# Antibody Fv variants against a bacterial DUF4242 protein

The target was a bacterial DUF4242 domain-containing protein, and its binding site combined helical surface, loops and a little strand. All structures and binding effects were computed rather than measured, and may be mistaken.

Target sequence: MPKYIIEREIPGAGSLSQQDLQAISQKSCSILNSMGPRIQWLESYVTDDKVYCVYIAPDEATIRAHAEQGDFPANCVSQVRSVIDPTTAE

Starting Fv: VH: QVQLQQSGPRLVRPSQTLSLTCAISGDSVSKTFIFWSWIRQSPSRGLEWLGRTIWESSWSNKYAVSVESRITVNPDTSRNQFTLQLNSVTPEDTALYYCARSQRYKFRDGYFDYWGQGTLVTVSS VL: QSALTQPASVSGSPGQSITISCTGTSSDIEYLSDFHWYQQHPDKAPKVLLYENSKRPSGVSSRFSGSKSGNTASLTISGLQAEDQADYHCQSYDIWRPGVFGGGTKLTVL

Predicted structure:
Amino acid sequence: MPKYIIEREIPGAGSLSQQDLQAISQKSCSILNSMGPRIQWLESYVTDDKVYCVYIAPDEATIRAHAEQGDFPANCVSQVRSVIDPTTAE
Amino acid sequence: QVQLQQSGPRLVRPSQTLSLTCAISGDSVSKTFIFWSWIRQSPSRGLEWLGRTIWESSWSNKYAVSVESRITVNPDTSRNQFTLQLNSVTPEDTALYYCARSQRYKFRDGYFDYWGQGTLVTVSS
Amino acid sequence: QSALTQPASVSGSPGQSITISCTGTSSDIEYLSDFHWYQQHPDKAPKVLLYENSKRPSGVSSRFSGSKSGNTASLTISGLQAEDQADYHCQSYDIWRPGVFGGGTKLTVL
Repeated sequence: MPKYIIEREIPGAGSLSQQDLQAISQKSCSILNSMGPRIQWLESYVTDDKVYCVYIAPDEATIRAHAEQGDFPANCVSQVRSVIDPTTAE
Repeated sequence: QVQLQQSGPRLVRPSQTLSLTCAISGDSVSKTFIFWSWIRQSPSRGLEWLGRTIWESSWSNKYAVSVESRITVNPDTSRNQFTLQLNSVTPEDTALYYCARSQRYKFRDGYFDYWGQGTLVTVSS
Repeated sequence: QSALTQPASVSGSPGQSITISCTGTSSDIEYLSDFHWYQQHPDKAPKVLLYENSKRPSGVSSRFSGSKSGNTASLTISGLQAEDQADYHCQSYDIWRPGVFGGGTKLTVL
């Protein structure tokens, strides 16, 4: 099943408190539970004004349906083609 | 110097569609991170947020659950405006309607920094 | 029904200080809430008075101050003046709704 990286432009994301992050995560999990097991949230990286989310889903439409239900920006959705790390150089 | 100018009819018959327009000057309806909302006010319900549109790489709309089956908010980039359509109105939809602007604040709307002048709409036969 | 509760009316005399409360009735308000306050004179649109609990926009008198404790926000008007007679609305959020307004408070200056 494909892996996707979603870029979300969220001004001030880096100043979100732990309580804010917990509440947003609970909202996302609630939506994912209602959508079923074909979509999985792996992790998200919160930077100053942008959040990068990593998901497994069957297609981009499923990623955007989750974003719409959660009222989350989905400014760019990219399918992961390859993963590399230092061992790739060996 | 953002200004929001409302227009539309003041009397609508029950079961018909209420349509209002909000013309924007000093800003663009397609400016990113800006929500364009409709809010109404009545003595019995106070201020009630109805719905909004925003441009963030595509148009995204959100509507209050109480009206989501009947409401549409549409941006119009060529005229730099946005509209409210509320279908199948009843006398309970009689209210003072406002358009308003807010900026994205983290994962949600910010406060409403600019408001239109208001349009009193009466739904009566 | 509003998830934010405000008193329907408050009164005070010129020179006094008054406080208008706004209390969230949902735990979701407590987790995500920043409170905003709007002043509305008769026949006019609301105008932002305070945002993010206590911040004042340019042009708003320092007589207006705000605070938040738990799920309750407070607007305090010191040195009450006749021009302060208006309706006051609080606004916040819950996790699922982009905007929630209180029922409003009518301030009368006696």

Residues were numbered sequentially along each chain. Each variant was built on the best design so far, termed the template.

## Heavy F33W

Heavy F33W left the Fv a comparable binder in the prediction. Like phenylalanine, tryptophan in CDR-H1 lay against target Glu9 and Pro11, so the larger ring fitted but found no new partner.

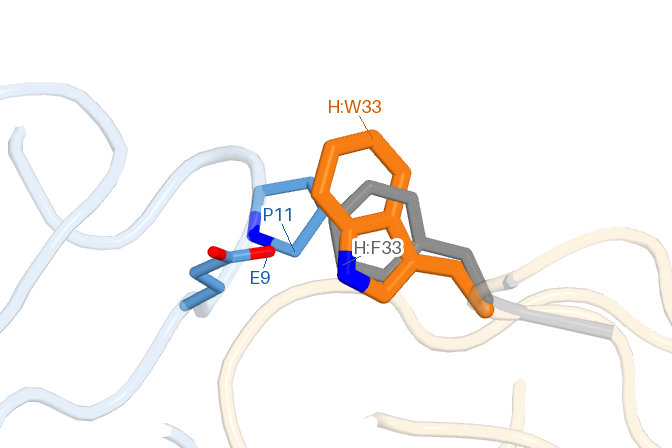
Heavy F33W beside target Glu9 and Pro11, with the old side chain gray, the new orange and target residues blue. Throughout, dashed lines are the polar contacts of just the one model drawn; the text goes by what most predictions agree on, which may be fewer bonds.

## Heavy F107Y

For heavy F107Y, the predicted binding outlook was neutral. Either ring at this CDR-H3 position nestled among target Ile10, Leu16, Ile24, Val51 and Phe72. This hydrophobic patch apparently tolerated the hydroxyl without rewarding it.

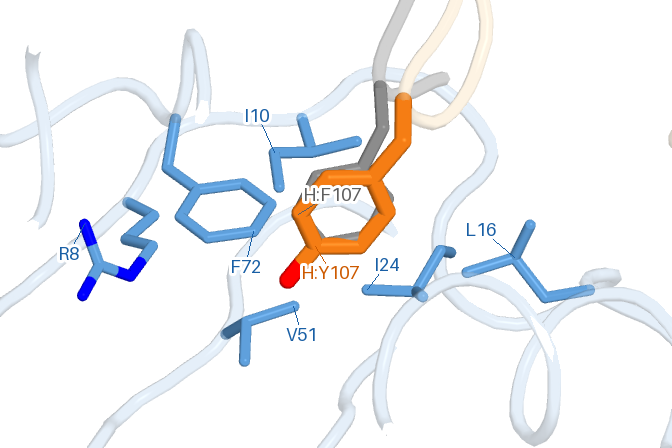
Heavy F107Y with target Ile10, Leu16, Ile24, Val51 and Phe72.

## Heavy F33S/E56I

Next to the template, heavy F33S/E56I was predicted to bind far worse. Heavy Phe33 had covered target Glu9 and Pro11, while heavy Glu56 in CDR-H2 had met target Pro73. The variant could not be placed reliably, so loss of the ring, loss of the glutamate or both might have been responsible.

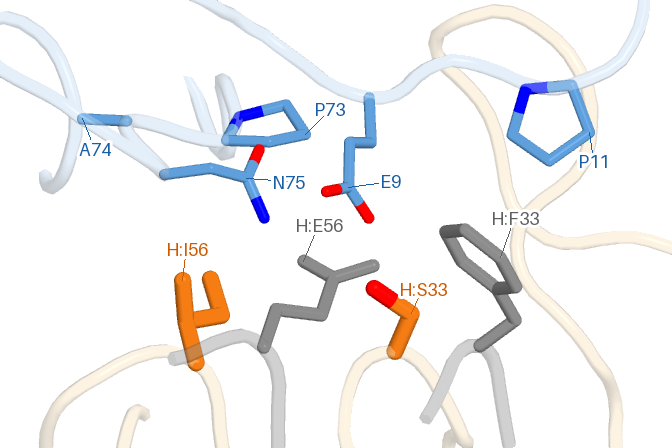
Heavy F33S/E56I with target Glu9, Pro11 and Pro73.

## Heavy F33L/E56R

Heavy F33L/E56R seemed highly unfavorable to modelled binding. Leucine kept a hydrophobic group at the position facing target Pro11, and arginine reversed the charge at the one facing target Pro73. No dependable arrangement emerged, and the two effects could not be separated.

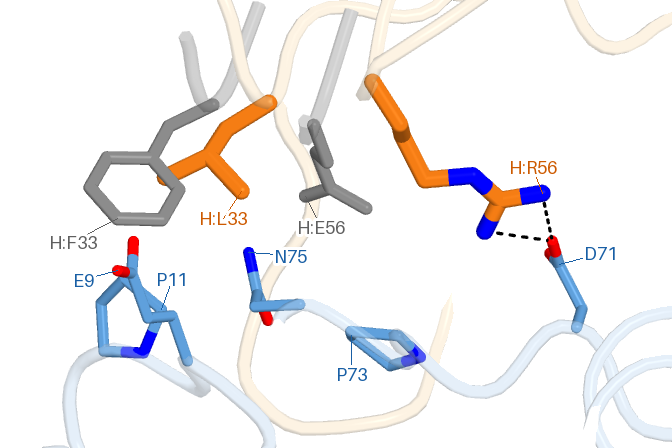
Heavy F33L/E56R with target Glu9, Pro11 and Pro73.

## Heavy R104W/K106W

Heavy R104W/K106W made the Fv a much weaker predicted binder. In CDR-H3, Arg104 had rested on target Pro11 and Pro73, while Lys106 had touched target Leu16 and formed a backbone-to-backbone hydrogen bond with Pro11. Two bulky indoles may have crowded the loop, although the variant's placement was uncertain.

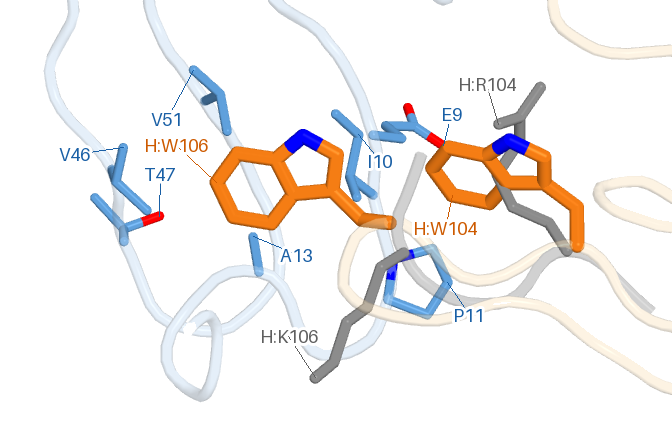
Heavy R104W/K106W laid onto the template's pose, near target Glu9, Ile10 and Pro11.

## Heavy K106W

The computed outlook for heavy K106W alone was strongly negative. Again no reliable complex formed. Tryptophan could in principle make the same backbone bond to target Pro11, which suggested that the difficulty lay in replacing a flexible, charged side chain with a rigid, bulky one.

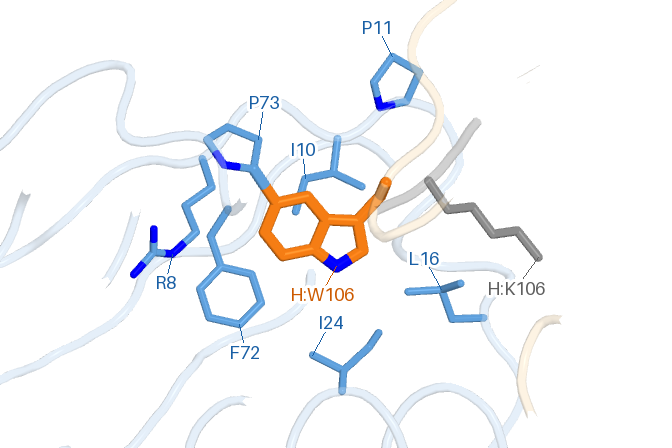
Heavy K106W with target Ile10, Pro11 and Leu16.

## Heavy S60R

Compared with the template, heavy S60R was expected to bind better. The CDR-H2 serine had made no stable contact, whereas arginine formed a salt bridge with target Glu68 and hydrogen bonds to the backbone of target Ala67 and Phe72. Its reach and positive guanidinium group plausibly suited this acidic, carbonyl-lined edge. The variant became the template.

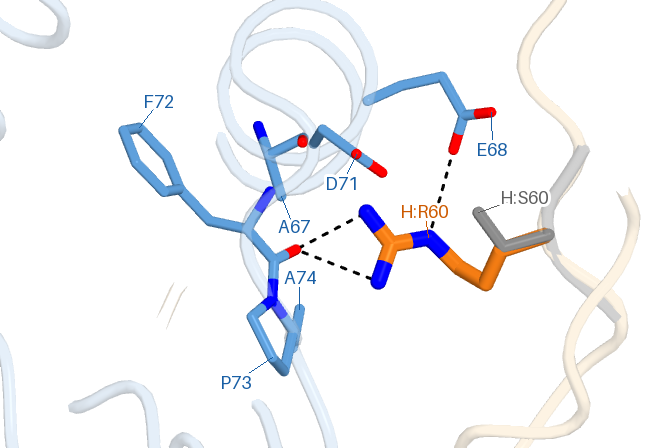
Heavy S60R with target Ala67, Glu68, Asp71 and Phe72.

## Heavy T32K

Heavy T32K appeared favorable to predicted binding. Threonine in CDR-H1 had lacked a consistent partner, but the longer, positive lysine reached target Glu9. The resulting salt bridge probably explained the gain, and the mutation was carried forward.

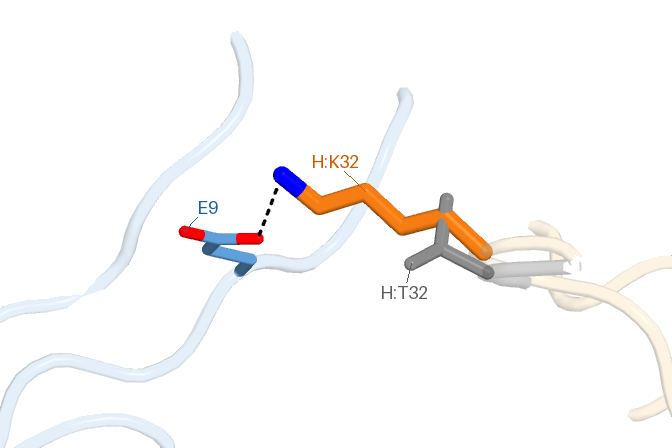
Heavy T32K with target Glu9.

## Light W96T

Light W96T left the Fv a weaker binder in the model. The CDR-L3 tryptophan had spread across target Lys27, Ser30 and Ile31, and threonine held none of these contacts. It was probably too small to cover this helical surface.

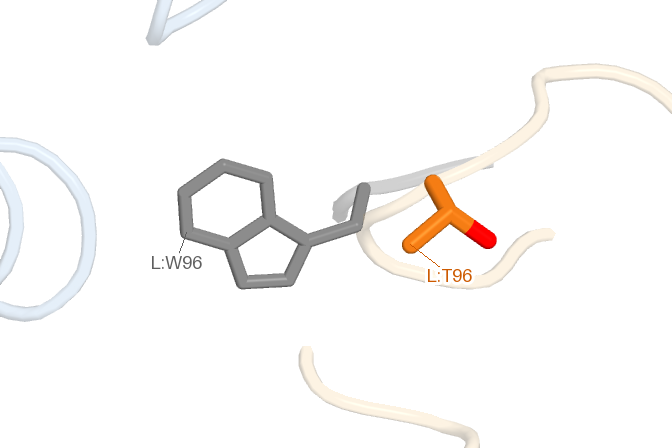
Light W96T, with the old binder laid onto the new pose and no target residue close enough to draw.

## Heavy K32T/F107H

For heavy K32T/F107H, the predicted outlook was sharply negative. Heavy Thr32 gave up the salt bridge to target Glu9. Heavy His107 touched target Asp20 and Ile24 but lost the rest of the hydrophobic patch, perhaps because imidazole was too polar for it. Both losses may have contributed.

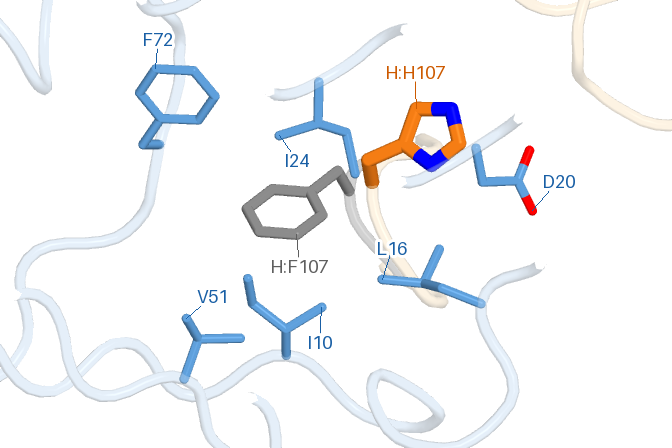
Heavy F107H with target Ile10, Leu16, Asp20, Ile24 and Phe72.

## Light S33N/W96T

Relative to the template, light S33N/W96T was computed to bind worse. Light Ser33 in CDR-L1 had grazed target Asp20; asparagine made no lasting contact, although light Leu32 now met that aspartate. Light Thr96 retained only target Lys27, consistent with the cost of W96T alone.

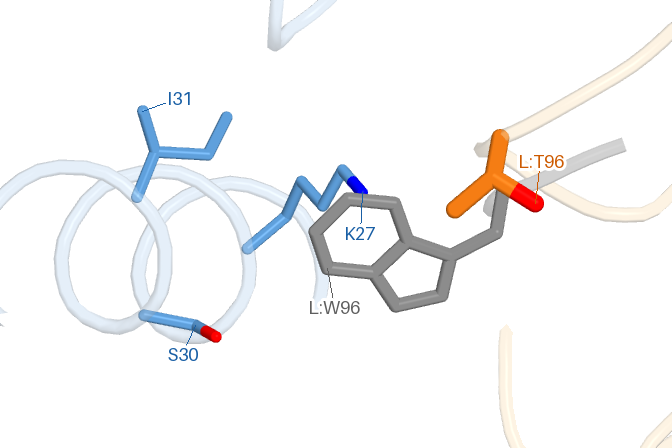
Light W96T with target Lys27, Ser30 and Ile31.

## Light I95L/W96T

Light I95L/W96T seemed unfavorable to modelled binding. Light Ile95 had contacted target Ala23 and Lys27, with a backbone hydrogen bond to the latter. Leucine kept only the packing against Lys27, and light Thr96 disengaged. Since W96T was detrimental alone, the leucine's share remained unclear.

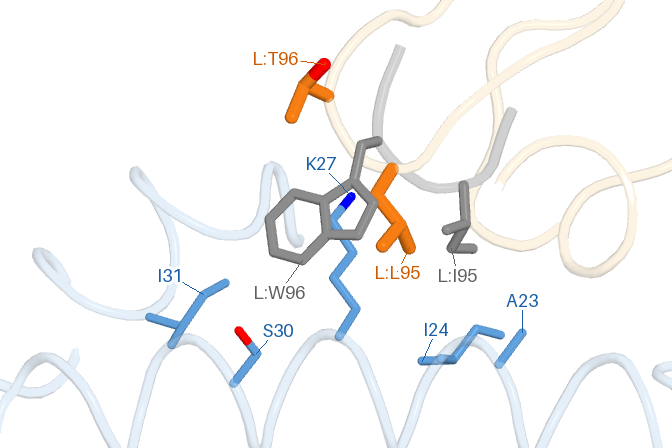
Light I95L/W96T with target Ala23, Lys27, Ser30 and Ile31.

## Heavy K32H/S57E

Heavy K32H/S57E yielded a roughly equal predicted binder and was not retained. Histidine lost the salt bridge to target Glu9. Heavy Ser57 in CDR-H2 had hydrogen-bonded to the backbone of target Asn75; glutamate both bonded to and lay against that residue, but approached the like-charged Glu9. Light Ile95 also gained contact with target Ile24, so gains and losses may have cancelled.

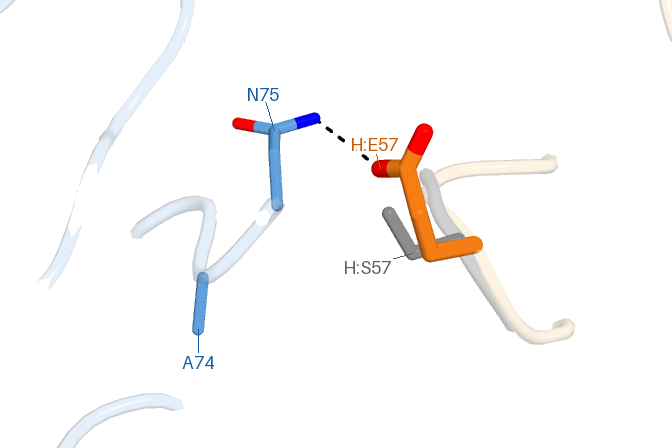
Heavy S57E with target Ala74 and Asn75.

## Heavy R60K/light W96Y

The computed outlook for heavy R60K/light W96Y was negative. Heavy Lys60 preserved the salt bridge to target Glu68 but not arginine's bonds to the target backbone, and light Tyr96 reached target Lys27 but not Ser30 or Ile31. A new salt bridge between heavy Lys62 and target Asp71 apparently failed to compensate.

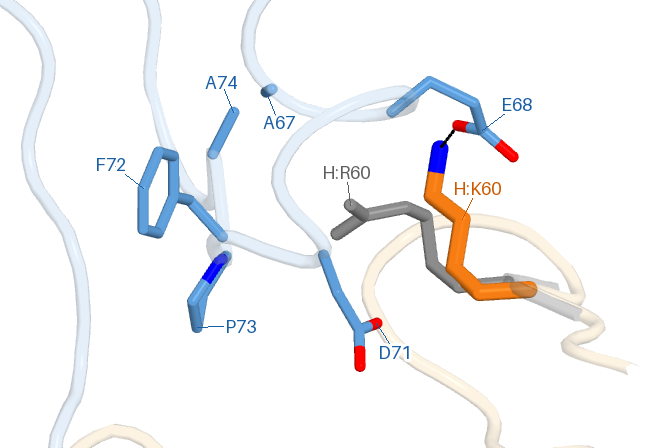
Heavy R60K with target Ala67, Glu68 and Phe72.

## Heavy R60S/Y105K

Against the template, heavy R60S/Y105K was predicted to bind far worse. Serine lost arginine's polar network and merely brushed target Glu68 and Asp71. In CDR-H3, heavy Tyr105 had lain over target Gly12, whose exposed backbone could suit a flat ring, while lysine scarcely reached target Pro11. Both mutations plausibly mattered.

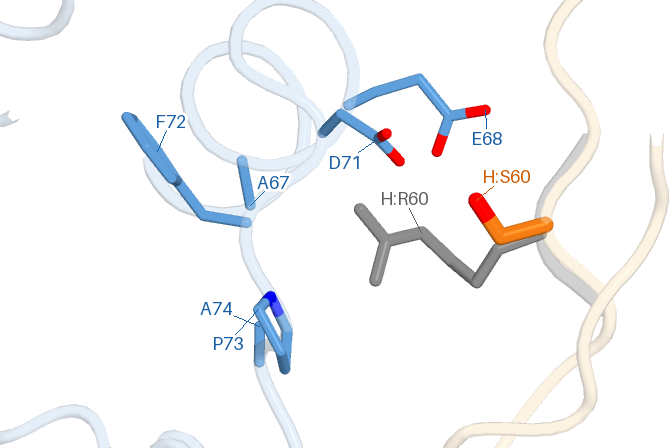
Heavy R60S with target Ala67, Glu68, Asp71 and Phe72.

## Heavy R104L/light G99V

Heavy R104L/light G99V appeared favorable to predicted binding and was retained. Heavy Leu104 kept target Pro11, a suitably nonpolar partner, but lost Pro73; light position 99 in CDR-L3 had no stable target contact before or after. Heavy Arg60 exchanged its bonds to target Ala67, Glu68 and Phe72 for packing, a salt bridge and a backbone hydrogen bond at Asp71. These contacts did not clearly explain the gain or assign it to either mutation.

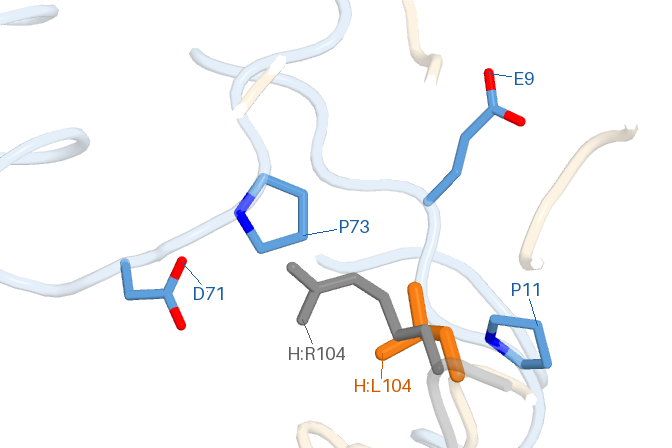
Heavy R104L with target Glu9, Pro11, Asp71 and Pro73.

## The resulting design and the target's preferences

The best design combined heavy T32K/S60R/R104L with light G99V. It was predicted to bind far better than the starting Fv, with a confidently modelled interface.

Final Fv: VH: QVQLQQSGPRLVRPSQTLSLTCAISGDSVSKKFIFWSWIRQSPSRGLEWLGRTIWESSWRNKYAVSVESRITVNPDTSRNQFTLQLNSVTPEDTALYYCARSQLYKFRDGYFDYWGQGTLVTVSS VL: QSALTQPASVSGSPGQSITISCTGTSSDIEYLSDFHWYQQHPDKAPKVLLYENSKRPSGVSSRFSGSKSGNTASLTISGLQAEDQADYHCQSYDIWRPVVFGGGTKLTVL

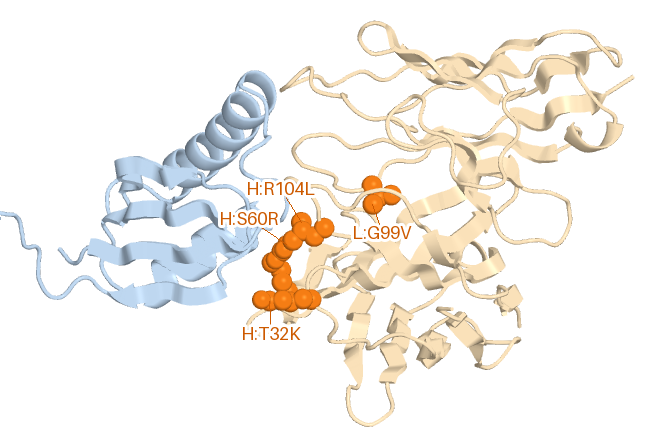
The final complex, with the target pale blue, the Fv pale orange and side chains differing from the start as orange spheres.

At the center of the site, the predictions favored phenylalanine or tyrosine at heavy 107, against target Ile10, Leu16, Ile24 and Phe72. Around target Pro11, they favored an aromatic ring at heavy 33, together with heavy Tyr105 and the backbone-bonded Lys106. Heavy Leu104 was preferred in combination with light Val99. Light Ile95 and a broad tryptophan at light 96 covered the helix around target Lys27.

At the edges, long positive side chains were favored: heavy Lys32 opposite target Glu9, and heavy Arg60 joining Arg52 at target Asp71. The predictions argued against tryptophan at heavy 106, threonine at light 96 and serine at heavy 60. They also disfavored nonaromatic residues at heavy 33 or 105, replacement of heavy Glu56 and histidine at heavy 107, although that evidence came only from paired mutations.